An aromatic side chain on a protein surface poses a double problem: its ring is best covered by something nonpolar, while the polar groups around it need hydrogen bonds to replace the water that a binder displaces. The site considered here, on a bacterial DUF4065 domain-containing protein, mixed such rings with loops rich in glycine and serine. The binding changes described below all came from computation, as did the structures, and none was measured.

Target sequence: MKALYVAKYILAKCTNDGHPISNLQLQKILYYIQYEFLTKYDEPLFEDDFEAWKFGPVIPSIYYKYCAGGSLKIISNDNADEDFNDLYLNQKYVIDEIVEKQRIKYPWNLVNEVHKKNKAWDKVFSQGAGSGKIIQQKDIKENGF

Starting design, a 63-residue minibinder: MTKTIRRKIIAILKKGIARLRERLKRSDLSEEERKDTEDSLVEELAWLSWFLEEDEKAEAAAQ

Computed backbone of the complex, before any changes:
Amino acid sequence: MKALYVAKYILAKCTNDGHPISNLQLQKILYYIQYEFLTKYDEPLFEDDFEAWKFGPVIPSIYYKYCAGGSLKIISNDNADEDFNDLYLNQKYVIDEIVEKQRIKYPWNLVNEVHKKNKAWDKVFSQGAGSGKIIQQKDIKENGF
Amino acid sequence: MTKTIRRKIIAILKKGIARLRERLKRSDLSEEERKDTEDSLVEELAWLSWFLEEDEKAEAAAQ
């Protein structure tokens, strides 16, 4: 499915739970989710690629959609329970657990976790030489964290 | 990312930074509000710096 659909679910859940998140948190949570599906279910949840940006893996179209608020929390008017029927209940369960665990972390701690040396982002970003290059799903599965 | 989109993001970040700097001039912010505003400013400055670097690289490659 499209990563934007999953992103909208995450934002709806976080707003509905009284714990809205920023664009930076959203990008890292999407990366954790894709890693979980690739490693535990041997398939991606969404088709969109991550690029290696300075502050971690980013899906550019999603970053641009939500960048107008800068570092502010993103508020959704959607209903997480009713508006996302293309997600199966087992998929929502996996997403919800990751979101609840990761959204409480300080945003720069999330950045540090994805920056771990010799992991997928670090190898692709290569101290700037690989800036903007795609982090392959194979690399996320094998070395995401 | 296209040049047009990157430059729109740069403009958005510059506006956000200006608002955060103006907010920090207030004397009525709590300690927590001031720290949150400072953290946001650090984040937006870091993104702006990187997008400006990427824009310069793209301009140099086009010559």

The binder met the site with two helices. Helix 1 lay against target Y63, Y64, C67 and A68, while helix 2 ran from target S71 and W108 past F55 and W53 to S131. Target residues are always marked as such, and all others belong to the binder. Each round began from the running best, and its substitutions were carried forward only where stated.

## Round 1: T2K/F51H

T2, in helix 1, had no steady contact, while F51, in helix 2, packed against target W53 and Y63. For this binder, T2K/F51H was predicted to help binding, and the pair was carried forward. K2 also made no steady contact. H51 stayed against target W53 and formed a hydrogen bond to target Y63. A ring with polar nitrogens plausibly suited these neighbours, though neither substitution was tested alone.

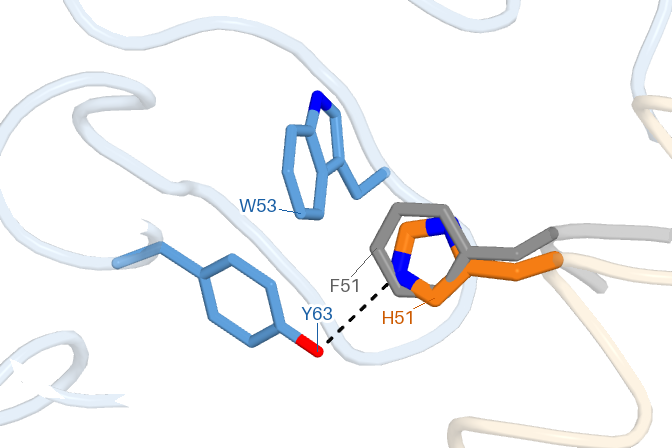
F51H beside target W53 and Y63, with the old side chain gray, the new one orange and target residues blue. Here and below, any dashes link polar atoms that lie close in one sampled model; a bond that most other predictions lack is treated as absent in the text.

## Round 2: L13M/H51N

L13, in helix 1, only grazed target Y63, whereas H51 engaged target W53 and Y63. The predicted consequence of L13M/H51N was weakened binding. M13 remained peripheral. N51 kept the hydrogen bond but lost the packing on target W53, and the binder shifted. This suggested that the ring mattered as well as the polarity, although M13 may have contributed.

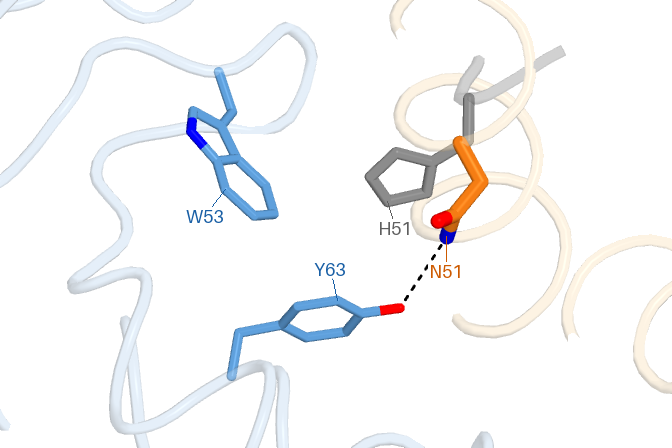
H51N with target W53 and Y63.

## Round 3: W50Y

W50, in helix 2, rested on the loop residues W53 and K54 of the target. The binder with W50Y was a stronger predicted hit than the running best and replaced it. Y50 kept that packing, added target F55 and formed a hydrogen bond to target S131. Tyrosine probably fitted because its ring covered the nonpolar surface while its hydroxyl reached a polar partner. Elsewhere, V42 settled against target W108, and E43 bonded to target S22.

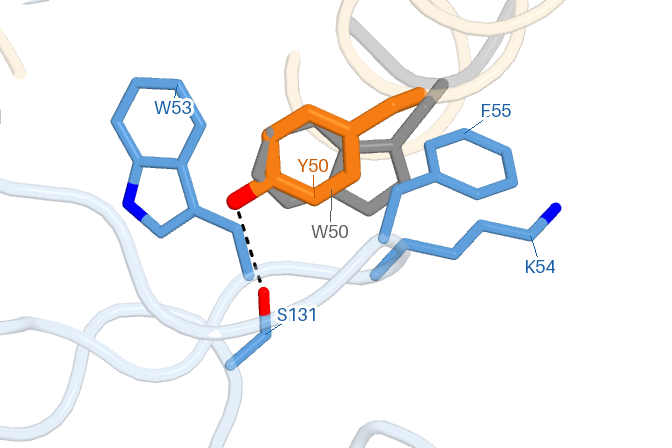
W50Y with target W53, K54, F55 and S131.

## Round 4: M1I/E53S

M1, at the binder's N-terminus, touched target W53, and E53, in helix 2, formed a salt bridge with target K54. The predicted effect of M1I/E53S on binding, judged against the running best, was a large reduction. I1 lay against target Y64 instead, S53 found no steady partner, and Y50 lost its bond to target S131. Serine, short and uncharged, could not replace the salt bridge, a plausible cost that could not be separated from that of M1I.

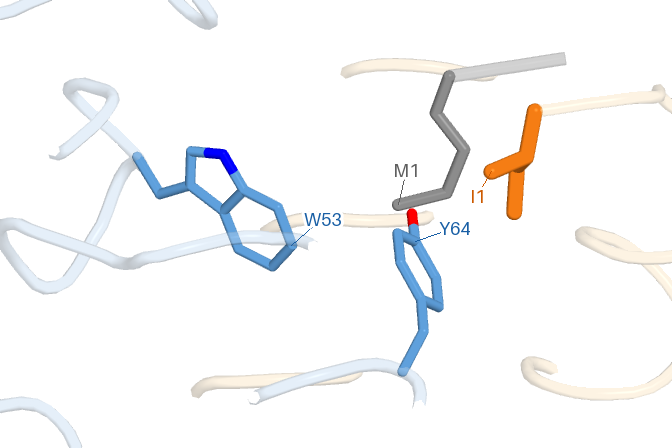
M1I with target W53 and Y64.

## Round 5: E53D/E54P

E53 paired with target K54, and its neighbour E54 formed a hydrogen bond to target S131. In the model, E53D/E54P greatly hindered binding. Neither new residue held a steady contact, and the binder moved on the site. Aspartate retains the charge with less reach, while proline lacks the backbone NH that a helix needs. Either could have been responsible.

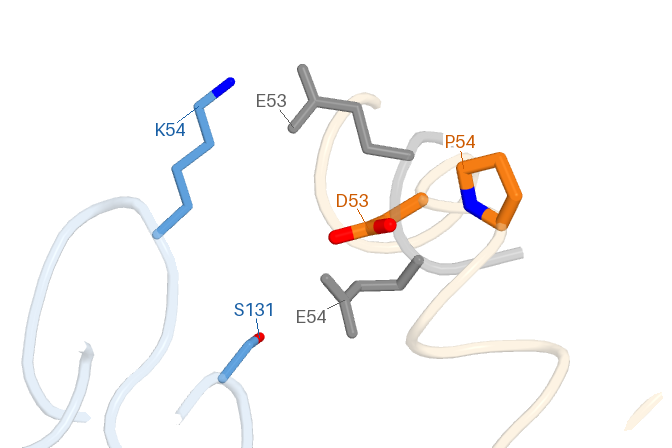
E53D/E54P with target K54 and S131.

## Round 6: V42A

V42, in helix 2, packed against target W108. The computed consequence of V42A was weaker binding. A42 still touched that ring, but farther along the helix Y50 exchanged its hydrogen bond to target S131 for one to target W53. A lone methyl group may have supported the helix less well at this spot.

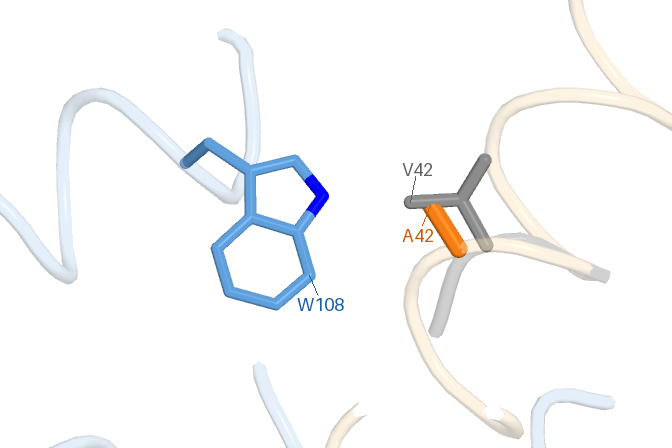
V42A beside target W108.

## Round 7: Y50F/K57Q

Y50 lay on target W53, K54 and F55 and bonded to target S131. K57, late in helix 2, donated a hydrogen bond to the backbone of target G128. With Y50F/K57Q, the binder was predicted to be a far weaker hit than the running best. F50 preserved the packing but had no hydroxyl to offer, and Q57 made no steady contact. Both positions thus gave up polar anchoring, and the blame could not be divided.

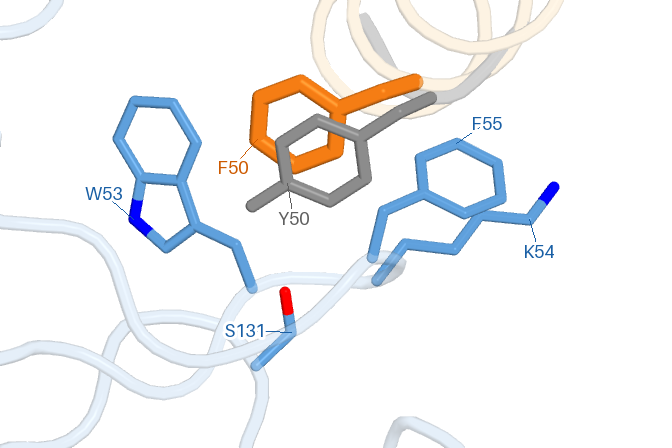
Y50F with target W53, K54, F55 and S131.

## Round 8: K57E

K57 again started out bonded to the backbone of target G128. Judged against the running best, the computed effect of K57E was a reduction in binding. E57 had no steady contact. A backbone carbonyl accepts hydrogen bonds, which lysine can donate and a charged glutamate cannot, so the lost bond was a likely cause.

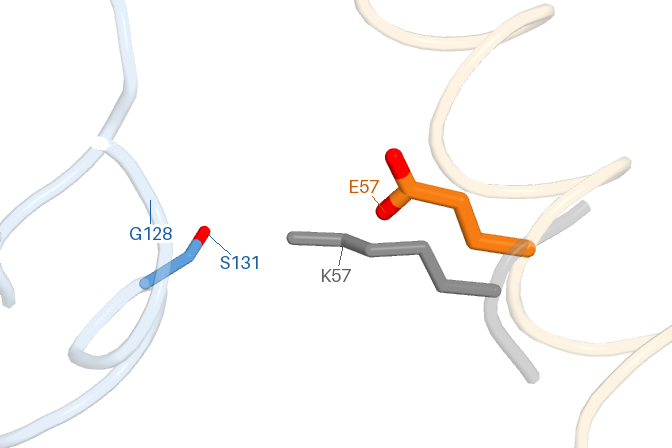
K57E near target G128 and S131.

## Round 9: H51V

In the running best, H51 packed against target W53 and Y63 and bonded to the latter. For this binder, H51V was expected to hinder binding severely. V51 made no steady contact, and V42 lost touch with target W108, as did E43 with target S22 and L24. Valine offers neither a ring nor a polar group, which supported the reading that this position benefited from both.

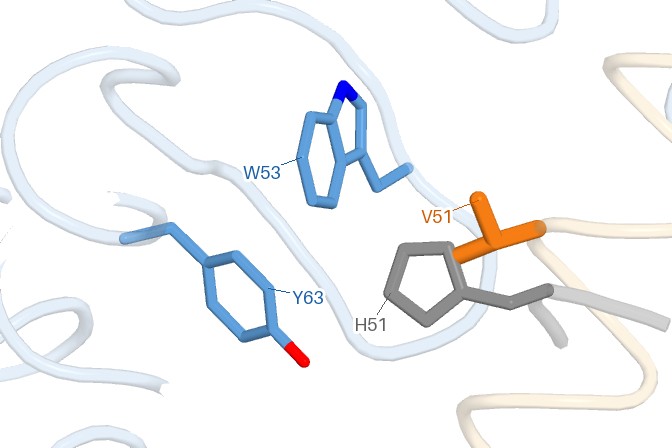
H51V with target W53 and Y63.

## Round 10: V42I/E54A

V42 sat against target W108, and E54 bonded to target S131. The predicted consequence of V42I/E54A was greatly weakened binding. I42 remained on the tryptophan, whereas A54 had no steady contact. Removing the carboxylate offered the simpler explanation, but the extra bulk of isoleucine could also have disturbed the fit.

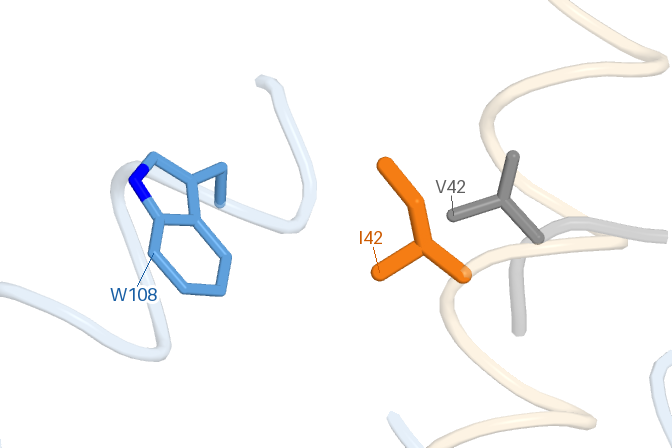
V42I beside target W108.

## Round 11: E43Q/K57R

E43, in helix 2, bonded to target S22 and packed against target L24, S71 and W108, while K57 reached target G128. The E43Q/K57R binder was modelled as a much weaker hit than the running best. Q43 kept the hydrogen bond and traded target W108 for P107, and R57 merely brushed target G128 and S131. Conservative substitutions can still alter charge or geometry, and either change might have mattered here.

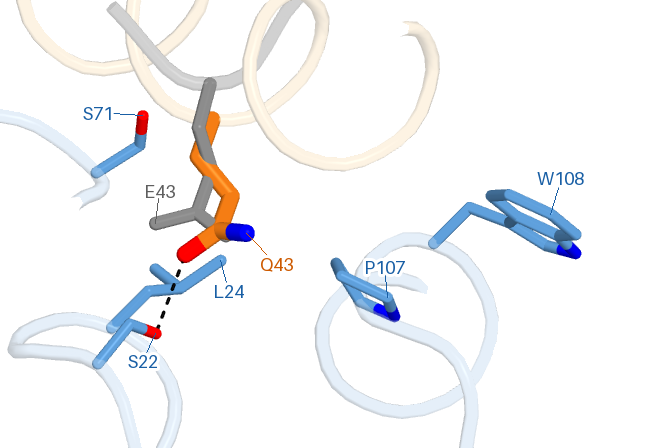
E43Q with target S22, L24, S71, P107 and W108.

## Round 12: E43R

E43 lay among target L24, S71 and W108, bonded to target S22. Relative to the running best, the predicted effect of E43R was reduced binding. R43 lost the hydrogen bond and only skimmed target S71 and W108, while neighbouring V42 and E44 also lost packing. The long, positive side chain apparently could not settle where glutamate had fitted.

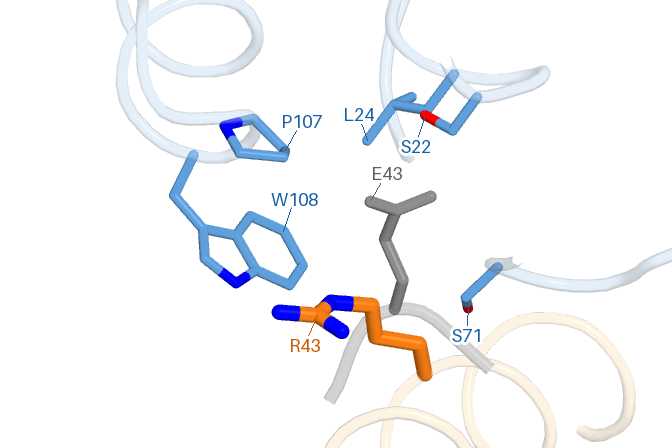
E43R with target S22, L24, S71, P107 and W108.

## Round 13: V42F

V42 made its contact with the indole ring of target W108. For this binder, V42F was computed to hinder binding. F42 packed on the same residue and nothing else changed, so the contacts did not explain the result. Taken with V42A, it suggested a preference for intermediate size.

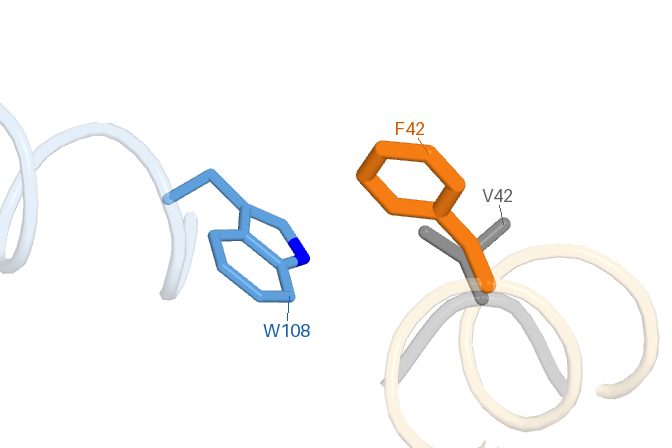
V42F beside target W108.

## Round 14: W47Y

W47, in the middle of helix 2, packed against target L24, W53 and Y63. The modelled consequence of W47Y was much weaker binding. Y47 no longer reached target W53, while A46 lost target W108 and Y50 lost target F55. The broad indole probably spanned a space that a single ring could not. The same exchange had been favourable at position 50, so its value depended on the surroundings.

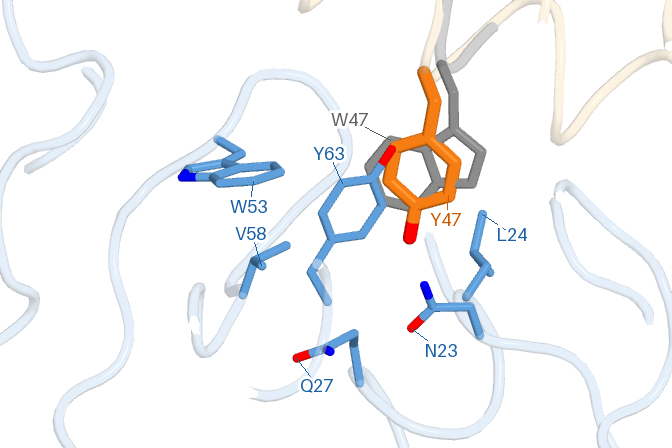
W47Y with target N23, L24, Q27, W53, V58 and Y63.

## Round 15: A46Y

A46, in helix 2, fitted against target F55 and W108. The binder with A46Y was a weaker predicted hit than the running best. Y46 touched only target F55, and Y50 came away from target K54. A methyl group already reached both target rings, so there was probably little room for anything large.

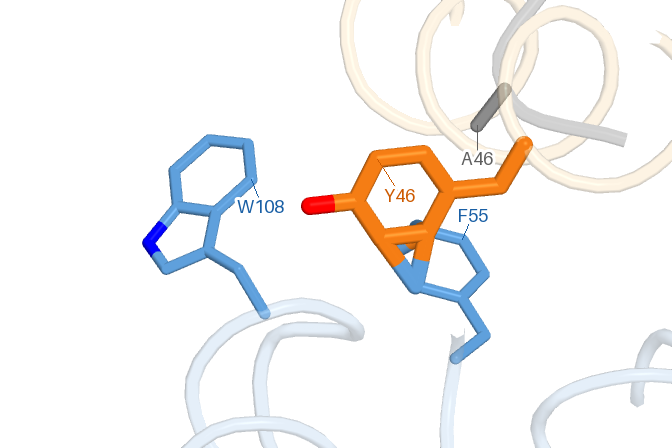
A46Y with target F55 and W108.

## Round 16: E43D/Y50W

E43 bonded to target S22 amid nearby packing, and Y50 linked target W53, K54 and F55 with target S131. Against the running best, the predicted effect of E43D/Y50W was a large reduction in binding. D43, seemingly too short, lost target S22 and L24, while W50 lost target F55 and S131. Restoring tryptophan undid the substitution of round 3 and likely explained part of the decline, leaving the share of D43 uncertain.

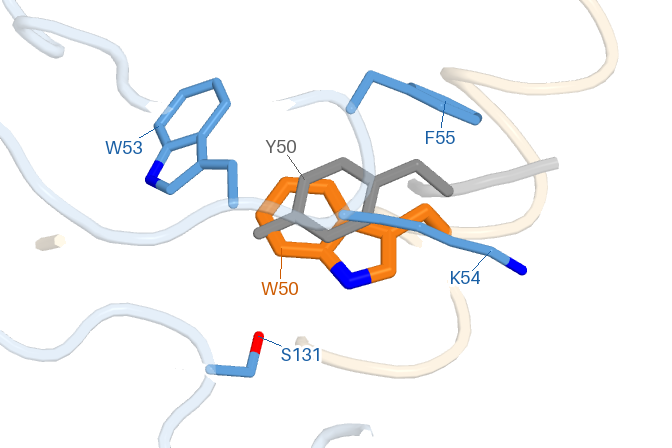
Y50W with target W53, K54, F55 and S131.

## Round 17: Y50R

Y50 combined ring packing on target W53, K54 and F55 with a bond to target S131. In this binder, Y50R was predicted to hinder binding. R50 kept target W53 and the hydrogen bond, and even gained a salt bridge to target E51, but gave up target K54 and F55. An added charge pair, which must compete with water, apparently did not repay the lost packing.

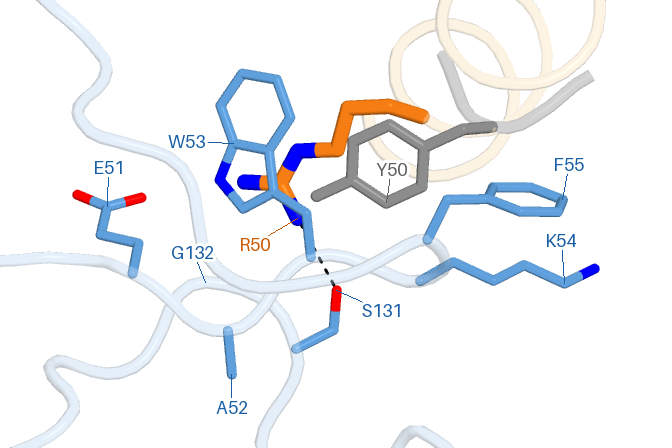
Y50R with target E51, A52, W53, K54, F55, S131 and G132.

## Round 18: I9A

I9, in helix 1, packed against target Y63 and Y64. The predicted consequence of I9A was strengthened binding, and it was carried forward. A9 touched only target Y64, but L13 now met target C67, R19 bonded to the backbone of target G69, and L20 lay on target G70. A few contacts disappeared, including that of M1 with target W53. Trimming the side chain probably let more of helix 1 settle against the target.

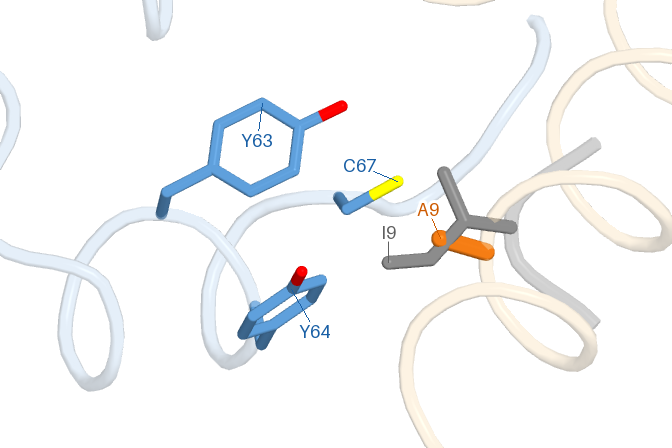
I9A with target Y63, Y64 and C67.

## Round 19: I12A

I12, in helix 1, covered target C67 and A68. With I12A, the binder was computed to be a far weaker hit than the running best. A12 kept only target A68, and the packing of L13, L20 and E44 on target C67, G70 and G69, respectively, was lost. Facing small target residues, this position likely needed to supply the bulk itself.

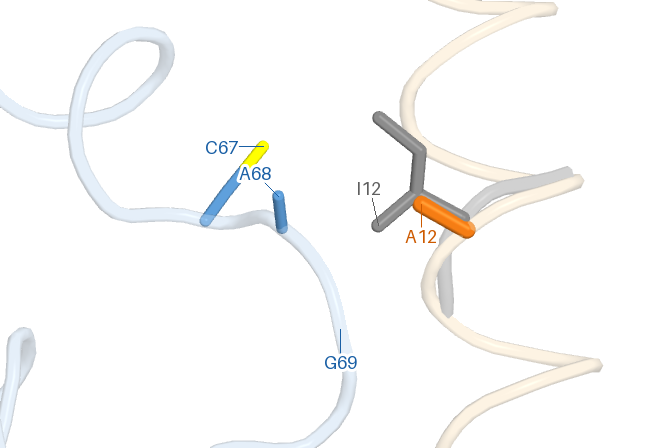
I12A with target C67, A68 and G69.

## What the predictions favoured

The best design overall carried T2K/I9A/W50Y/F51H. Its predicted binding was far better than that of the start, and its interface was modelled with confidence.

Final sequence: MKKTIRRKAIAILKKGIARLRERLKRSDLSEEERKDTEDSLVEELAWLSYHLEEDEKAEAAAQ

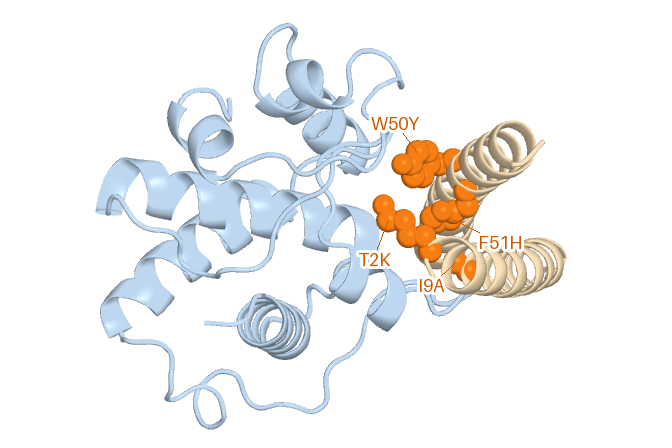
The final complex, with the target pale blue, the binder pale orange and side chains that differ from the start as orange spheres.

The predictions favoured an aromatic core on helix 2, with tryptophan at 47 spanning target L24, W53 and Y63. Beside it, they preferred rings that could also form hydrogen bonds: tyrosine at 50, reaching target S131, and histidine at 51, reaching target Y63. Near target W108, modest side chains did best, with valine at 42 and alanine at 46. On helix 1, they favoured alanine at 9 against target Y64 and a larger aliphatic residue at 12 over target C67 and A68.

At the polar edges, the models favoured glutamate at 43 for target S22. Glutamates at 53 and 54, for target K54 and S131, also appeared worth keeping, although they were changed only in paired substitutions. Lysine was preferred to glutamate at 57, but its bond to target G128 was not among the final design's contacts.

The changes to avoid, by these predictions, were bulky rings at 42 or 46, smaller side chains at 12, 42 or 47, loss of the ring at 50 or 51, and charge reversal at 43 or 57.